# Antibody Fv variants against a peptidase S24/S26 domain protein

The target is Peptidase S24/S26A/S26B/S26C domain-containing protein.

Target sequence: MQNAIAINQPIKTSQMLFGSDNINDFGNRVQSCRMEGDSMQPTIEPCEVVAFVDCGGRALTSGIYVYTMDAFGRPCLFIKRIEPLADGSLKIISDNHHYETFTLNTDELKDIKIHGRVVASLAVRRFV

Starting Fv, numbered sequentially along each chain: VH: QVQLVQSGAEVKKPGASVKVSCKASGYTFTNFKMHWVRQAPGQGLEWMGYIDPHDGETKYAQNFQDRVTMTRDTSISTAYMELSRLRSDDTAVYYCARRKVQFKKIQGFHYWGQGTTVTVSS VL: DIVMSQSPSSLSASVGDRVTITCKSSQSLLVSYDGINPLAWYQQKPGKSPKLLIYWASTLESGVPDRFSGSGSGTDFTLTISSLQPEDFATYYCQQYYDDPTFGQGTKLEIK

In silico complex, binder last:
């Protein structure tokens, strides 16, 4: 077995977006993922990198969230606007009007995993 | 199985109102918008609007904005469409309809009620 | 509103014929990101509710025979029935859902 190769630590997403003064030493509190698809246009464009923070696995306030759910026969990652409702249901909103708003009730919420609340996005311009 | 069952035929005079019901089964009623579409005899289909049964939010087609009211009763999984100030050209079959998908782009109306004939005559 | 124009208004054909029905929108229906056109085709028989045949202009709905196909993009769309069967005599409607839905006026397909 090969020895581990030492690599440079990547710049944490929090430092990229907010500078070290605003979020201490931490990428621990800010994660990132790439926006796949157009469902949040024009708010988040395809291929942008979104930054999200831990929300305790729950969408307690209105905002944009990253979550996974089984769809199309496999786990899929979604980025959607979520509005929590008084009965514990979640209203799932795509900012792109070519997608329909729907509601997940408390039983259906057992099948999803909420990874965090989106706090920023970053446009990515590729040169390669 | 998703099923949409509508109320029976109605005969009305001009100036009256009609309220058509659509009872849903085989799915969670509050999770999906209910759309209404009508069809005059020998004519095409005309979208009237929708209701979100969870919170009662509606959107009406411009042609019906001032005469249509869509409501629902979540306790019996039933949507309603009421059309007021009826005219003879409101004679039509009225359908409720629902889309299928939650996570893909909109595909069209997969599920339809059987239709309710409303006749407006002097 | 987006106006949908179908042609022809009616059509006579025999079993086994290849039939085409066209639909033209007053503006482009093309969604640029993934090239999807929010356009559907419905079949309706007398006294029955409409039945979805095709969505996204060219995607066949589950359970619909593969003799039905849809094509086109932007403003011009076509429904094709490759070998007409007795059960295909009906009225056909196109419908856009780029914005609030609007339907074509219909094409009545009759037995010759």
């Amino acid at each position: 077995m090969q020895n581990a190769i030492a690599i440079n630590q990547p710049i944490k997403t929090s430092q990229m977006l907010f500078g070290s003064d605003n979020i201490n030493d931490f990428g621990n509190r800010v994660q990132s993922c790439r926006m796949e698809g157009d469902s949040m246009q024009p708010t988040i464009e395809p291929c942008e990198v979104v930054a999200f923070v831990d929300c305790g696995g729950r969408a307690l306030t209105s905002g944009i969230y990253v979550y996974t759910m089984d769809a199309f026969g496999r786990p899929c990652l979604f980025i959607k606007r979520i509005e929590p409702l008084a009965d514990g249901s979640l209203k799932i909103i795509s900012d792109n009007h070519h997608y329909e708003t729907f509601t997940l009730n408390t039983d259906e919420l057992k099948d999803i995993k909420i990874h965090g609340r989106v706090v920023a996005s970053l446009a990515v311009r590729r040169f390669v | 199985q998703v099923q949409l069952v509508q109320s029976g035929a109605e005969v009305k005079k001009p100036g009256a109102s009609v309220k058509v019901s659509c009872k849903a089964s085989g799915y969670t009623f509050t999770n999906f918008k209910m759309h209404w579409v009508r069809q005059a005899p020998g004519q095409g289909l005309e979208w009237m609007g929708y209701i979100d049964p969870h919170d009662g939010e509606t959107k009406y087609a411009q042609n019906f904005q001032d005469r249509v009211t869509m409501t629902r009763d979540t306790s019996i999984s039933t949507a309603y469409m009421e059309l007021s100030r009826l005219r003879s050209d409101d004679t039509a079959v009225y359908y409720c309809a629902r889309r299928k998908v939650q996570f893909k782009k909109i595909q069209g109306f997969h599920y339809w009620g059987q239709g309710t004939t409303v006749t407006v005559s002097s | 509103d987006i106006v949908m124009s179908q042609s022809p208004s009616s059509l006579s054909a025999s079993v086994g014929d290849r039939v085409t029905i066209t639909c033209k929108s007053s503006q482009s229906l093309l969604v640029s990101y993934d090239g999807i056109n929010p356009l559907a085709w419905y079949q309706q028989k007398p006294g029955k509710s409409p039945k979805l045949l095709i969505y996204w202009a060219s995607t066949l709905e589950s359970g619909v025979p593969d003799r039905f196909s849809g094509s086109g993009s932007g403003t011009d769309f076509t429904l094709t029935i490759s070998s007409l069967q007795p059960e295909d005599f009906a009225t056909y409607y196109c419908q856009q859902y780029y914005d609030d839905p609007t339907f074509g006026q219909g094409t009545k397909l009759e037995i010759k």

None of these antibodies has been made or assayed, so all structures and effects on binding are predictions.

## CDR-H1 and CDR-H3

Heavy-chain Thr28Tyr scores below the starting design. The threonine only grazes target Asn105 and Glu108, and the mutant cannot be placed reliably on the target. With so little contact to lose, the cause of the drop is unclear. The start remains the current lead.

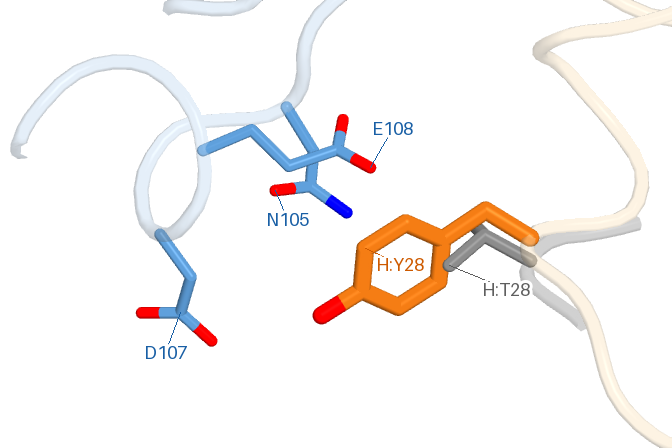
Heavy-chain Thr28Tyr laid onto the earlier pose, with the old side chain in gray, the new one in orange, and target Asn105, Asp107 and Glu108 in blue. Dashes in these pictures mark polar contacts in a single prediction; the discussion ignores those that don't recur across predictions.

Heavy-chain Asn31Ser + Gln102Phe comes out far behind in the prediction. In the current lead, Asn31 hydrogen-bonds to target Glu108 and the backbone of target Thr103, while Gln102 rests against target Phe102. Serine may be too short to keep those bonds, but the mutant's pose is uncertain and either mutation could be responsible.

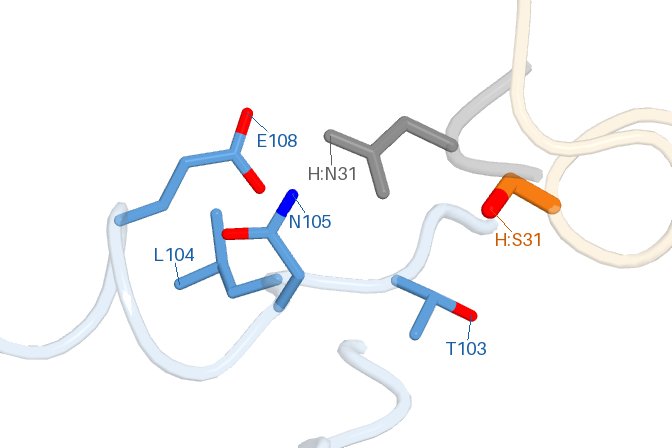
Heavy-chain Asn31Ser with target Thr103, Leu104, Asn105 and Glu108.

Heavy-chain Asn31Asp, on its own, ranks far lower than the current lead. No dependable complex is modelled. Aspartate keeps asparagine's size but replaces a hydrogen-bond donor with a negative charge, probably a poor match for target Glu108. Asn31 stays.

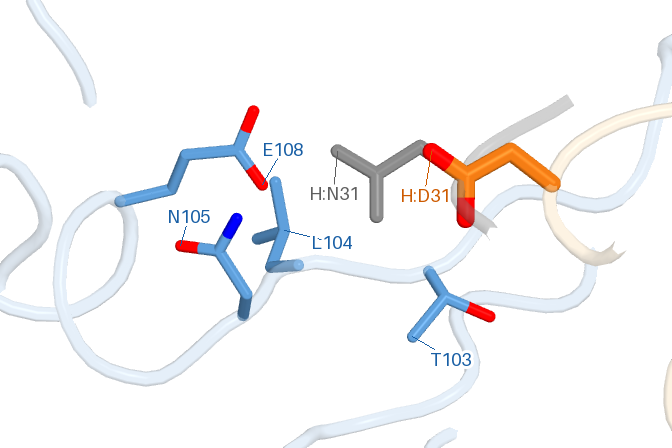
Heavy-chain Asn31Asp beside target Thr103 and Glu108.

Heavy-chain Lys33Arg + Gln102Leu outperforms the current lead in silico. Arginine lies against target Glu100 as lysine does, and adds a hydrogen bond to target Thr101. Leucine keeps the contact with target Phe102, offering that ring a wholly nonpolar partner. Nearby, heavy-chain Asn31 gains a backbone-to-backbone hydrogen bond with target Thr103, and heavy-chain His54 now touches target Ser89. The contributions of the two mutations cannot be separated, and both are carried forward.

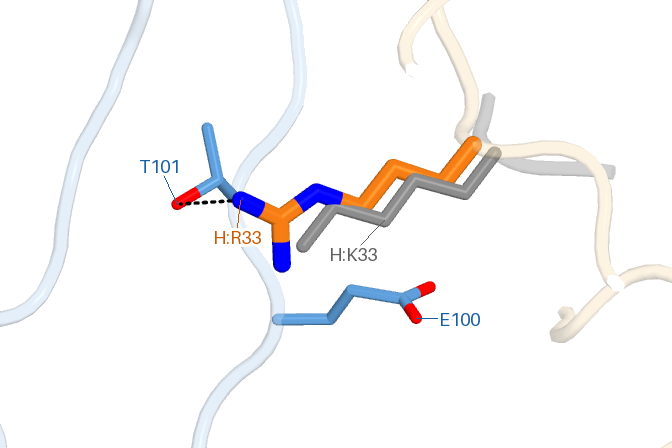
Heavy-chain Lys33Arg with target Glu100 and Thr101.

## CDR-L1 and CDR-H2

Light-chain Tyr33Lys is predicted to weaken binding sharply. The tyrosine lies across target loop residues Gly37, Asp38 and Pro46. A lysine might seem a natural partner for Asp38, yet the mutant has no well-defined pose. This suggests that the ring's broad surface is worth more here than a complementary charge.

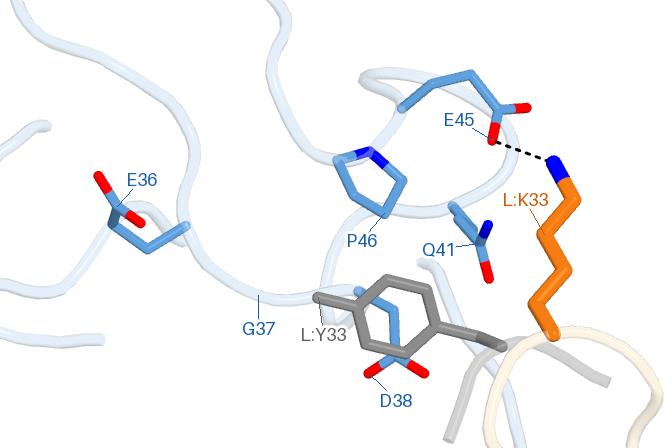
Light-chain Tyr33Lys among target residues including Gly37, Asp38 and Pro46.

Heavy-chain His54Asp scores far below the current lead. The histidine nestles against target Leu85, Ser89 and Thr103 and hydrogen-bonds to target Asp87. The mutant's placement is unreliable, but aspartate would plausibly give up the ring's packing and bring a negative charge close to Asp87.

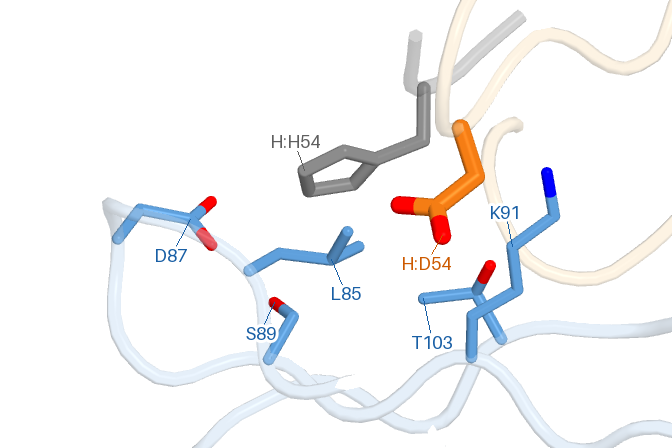
Heavy-chain His54Asp laid onto the earlier pose, with target Leu85, Asp87, Ser89, Lys91 and Thr103.

Light-chain Tyr33Gln underperforms in silico by a wide margin. Glutamine is neutral and can form hydrogen bonds, but it has no aromatic face to lay over target Gly37, Asp38 and Pro46, and no convincing complex emerges. Taken with the lysine mutant, this points to loss of the ring as the likely shared problem. The current lead is unchanged.

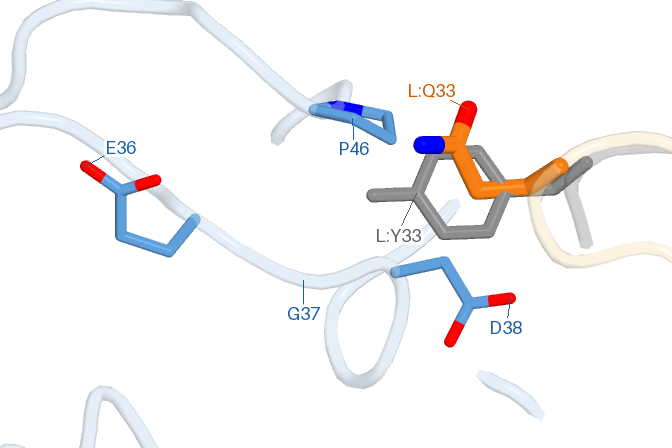
Light-chain Tyr33Gln with target Glu36, Gly37, Asp38 and Pro46.

## CDR-H2 and CDR-H3

Heavy-chain Asp52Thr + Lys105Val ranks far lower than the current lead. Asp52 forms a salt bridge with target Lys91. Lys105 pairs with target Asp38 while lying along target His98 and Tyr99. Neither replacement is charged, so lost ion pairs are a reasonable explanation, although the pose is uncertain and the cost cannot be divided between the mutations.

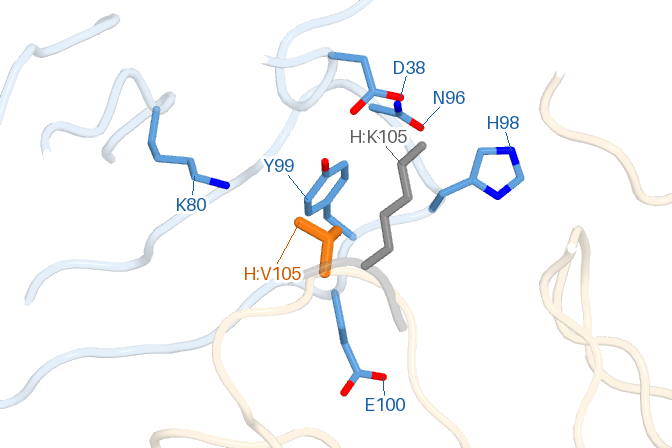
Heavy-chain Lys105Val laid onto the earlier pose, near target Asp38, His98 and Tyr99.

Heavy-chain Lys105Leu, as a single mutation, comes out far behind in the prediction. Leucine could in principle supply nonpolar contact with target His98 and Tyr99, but it cannot form a salt bridge with target Asp38, and the modelled complex is doubtful. Replacing this lysine is enough for a large drop even with heavy-chain Asp52 intact, probably because its charge is needed.

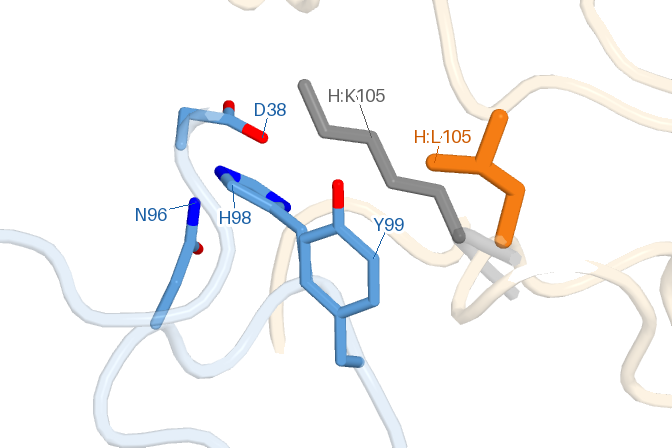
Heavy-chain Lys105Leu laid onto the earlier pose, with target Asp38, Asn96, His98 and Tyr99.

Heavy-chain Leu102Arg is predicted to strengthen binding, and the mutant becomes the current lead. Arginine preserves the packing against target Phe102 while adding a hydrogen bond to the backbone of target Thr103 and a salt bridge with target Glu108. Its aliphatic stem appears to do leucine's job, leaving the charged tip to reach polar partners. Elsewhere, heavy-chain Asp55 now sits near the like-charged target Glu83, which does not cancel the gain.

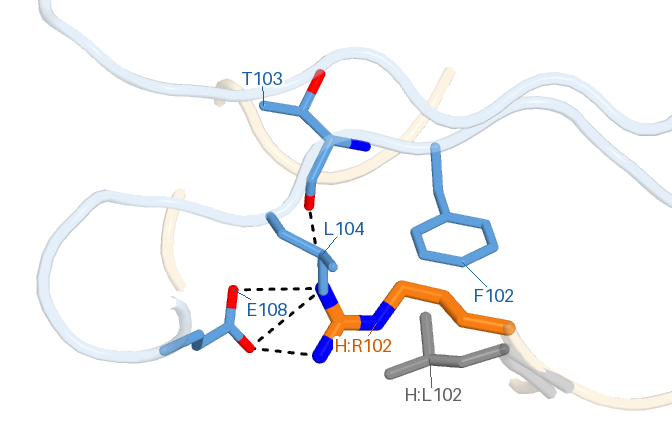
Heavy-chain Leu102Arg with target Phe102, Thr103, Leu104 and Glu108.

## Light-chain and heavy-chain loops

Light-chain Tyr33Arg scores below the current lead. In that design the tyrosine covers target Gly37, Asp38 and Pro46 and also hydrogen-bonds to the Gly37 backbone. Arginine retains only the Pro46 contact and makes no salt bridge with Asp38. Its flat guanidinium group seems at best a partial substitute for the ring, and the tyrosine stays.

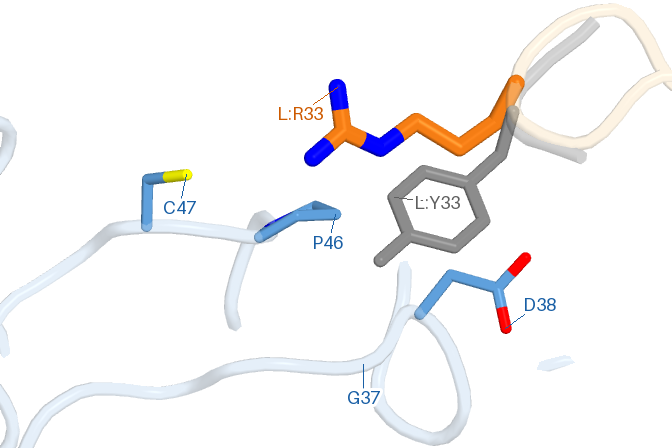
Light-chain Tyr33Arg with target Gly37, Asp38, Pro46 and Cys47.

Heavy-chain His54Tyr underperforms the current lead in silico. Tyrosine keeps histidine's contacts with target Leu85, Ser89 and Thr103 and its hydrogen bond to target Asp87, and it also presses against Asp87. These contacts do not account for the drop. Histidine is retained.

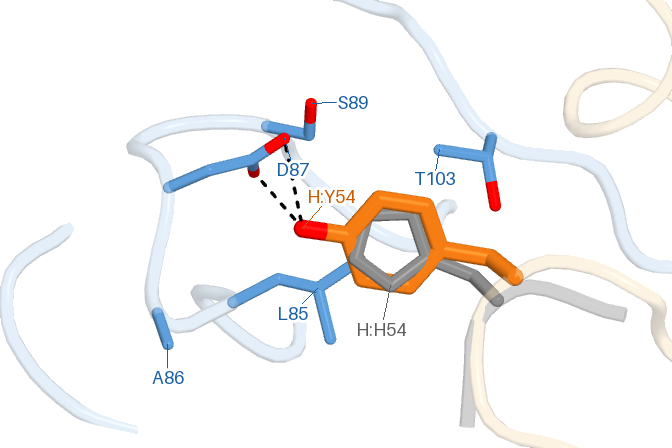
Heavy-chain His54Tyr beside target Leu85, Asp87, Ser89 and Thr103.

Heavy-chain Arg33Asp + light-chain Tyr98Asp is predicted to weaken binding greatly. The arginine rests on target Glu100 and Thr101 and hydrogen-bonds to the latter. The tyrosine leans on target His98, with its backbone hydrogen-bonded to target His97. The mutant yields no trustworthy pose. Repulsion from Glu100 and lost aromatic packing are both plausible causes, and neither mutation is kept.

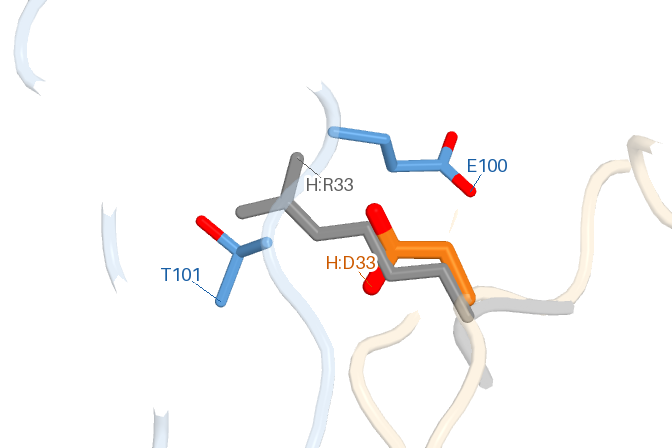
Heavy-chain Arg33Asp laid onto the earlier pose, with target Glu100 and Thr101.

Heavy-chain Phe103Val + heavy-chain Lys104Glu + light-chain Pro38Leu comes out ahead in the prediction, and all three mutations are kept. In the preceding lead, heavy-chain Phe103 touches target Phe78 and Phe102, whereas the smaller valine sits against target Ala71, Phe72 and Phe78. Heavy-chain Glu104 keeps lysine's contact with target Phe72 despite the reversed charge.

Light-chain Pro38 hardly reaches target His98, but leucine packs against it, while light-chain Val31 loses its contact there. Heavy-chain Lys105 gains a hydrogen bond to target Tyr99, and the light-chain Tyr98 backbone gains one to target His98. A better fit around the nonpolar patch or the His98 loop may explain the gain, but no single mutation can be credited.

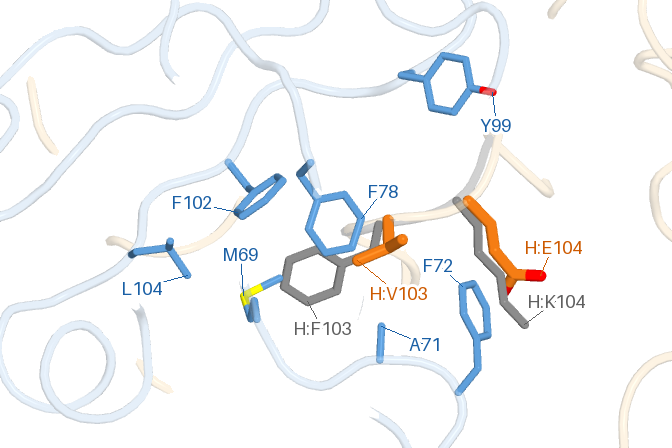
Heavy-chain Phe103Val + Lys104Glu among target residues including Ala71, Phe72, Phe78 and Phe102.

## The whole interface

The best design overall carries heavy-chain Lys33Arg + Gln102Arg + Phe103Val + Lys104Glu and light-chain Pro38Leu. It ranks far higher than the start, and its interface is modelled with confidence.

Final Fv: VH: QVQLVQSGAEVKKPGASVKVSCKASGYTFTNFRMHWVRQAPGQGLEWMGYIDPHDGETKYAQNFQDRVTMTRDTSISTAYMELSRLRSDDTAVYYCARRKVRVEKIQGFHYWGQGTTVTVSS VL: DIVMSQSPSSLSASVGDRVTITCKSSQSLLVSYDGINLLAWYQQKPGKSPKLLIYWASTLESGVPDRFSGSGSGTDFTLTISSLQPEDFATYYCQQYYDDPTFGQGTKLEIK

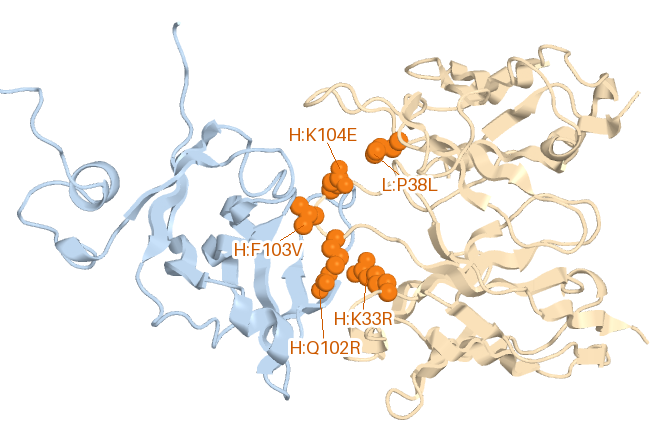
The final complex, with the target in pale blue, the binder in pale orange, and side chains that differ from the start as orange spheres.

The predictions favor long, basic side chains that both pack and make polar bonds near the target's acidic residues. On the heavy chain, these are Arg102 at target Phe102 and Glu108, Lys105 at target Asp38 and Tyr99, and Arg33 and Arg99 at target Glu100. Target Lys91 takes the opposite charge, supplied by heavy-chain Asp52, Asp55 and Glu57.

They also favor a neutral amide at heavy-chain position 31, histidine at heavy-chain position 54, and tyrosine at light-chain position 33. Nonpolar and aromatic side chains complete the modelled interface, though none is varied alone: heavy-chain Val103 meets target Ala71, Phe72 and Phe78, while heavy-chain Ile106 and light-chain Leu38 and Tyr98 surround target His98.

The predictions argue against placing aspartate at heavy-chain positions 31 and 54, and probably 33, all of which face target carboxylates. They likewise disfavor a nonpolar replacement for heavy-chain Lys105, a flexible polar replacement for light-chain Tyr33, and tyrosine at heavy-chain position 28 or 54.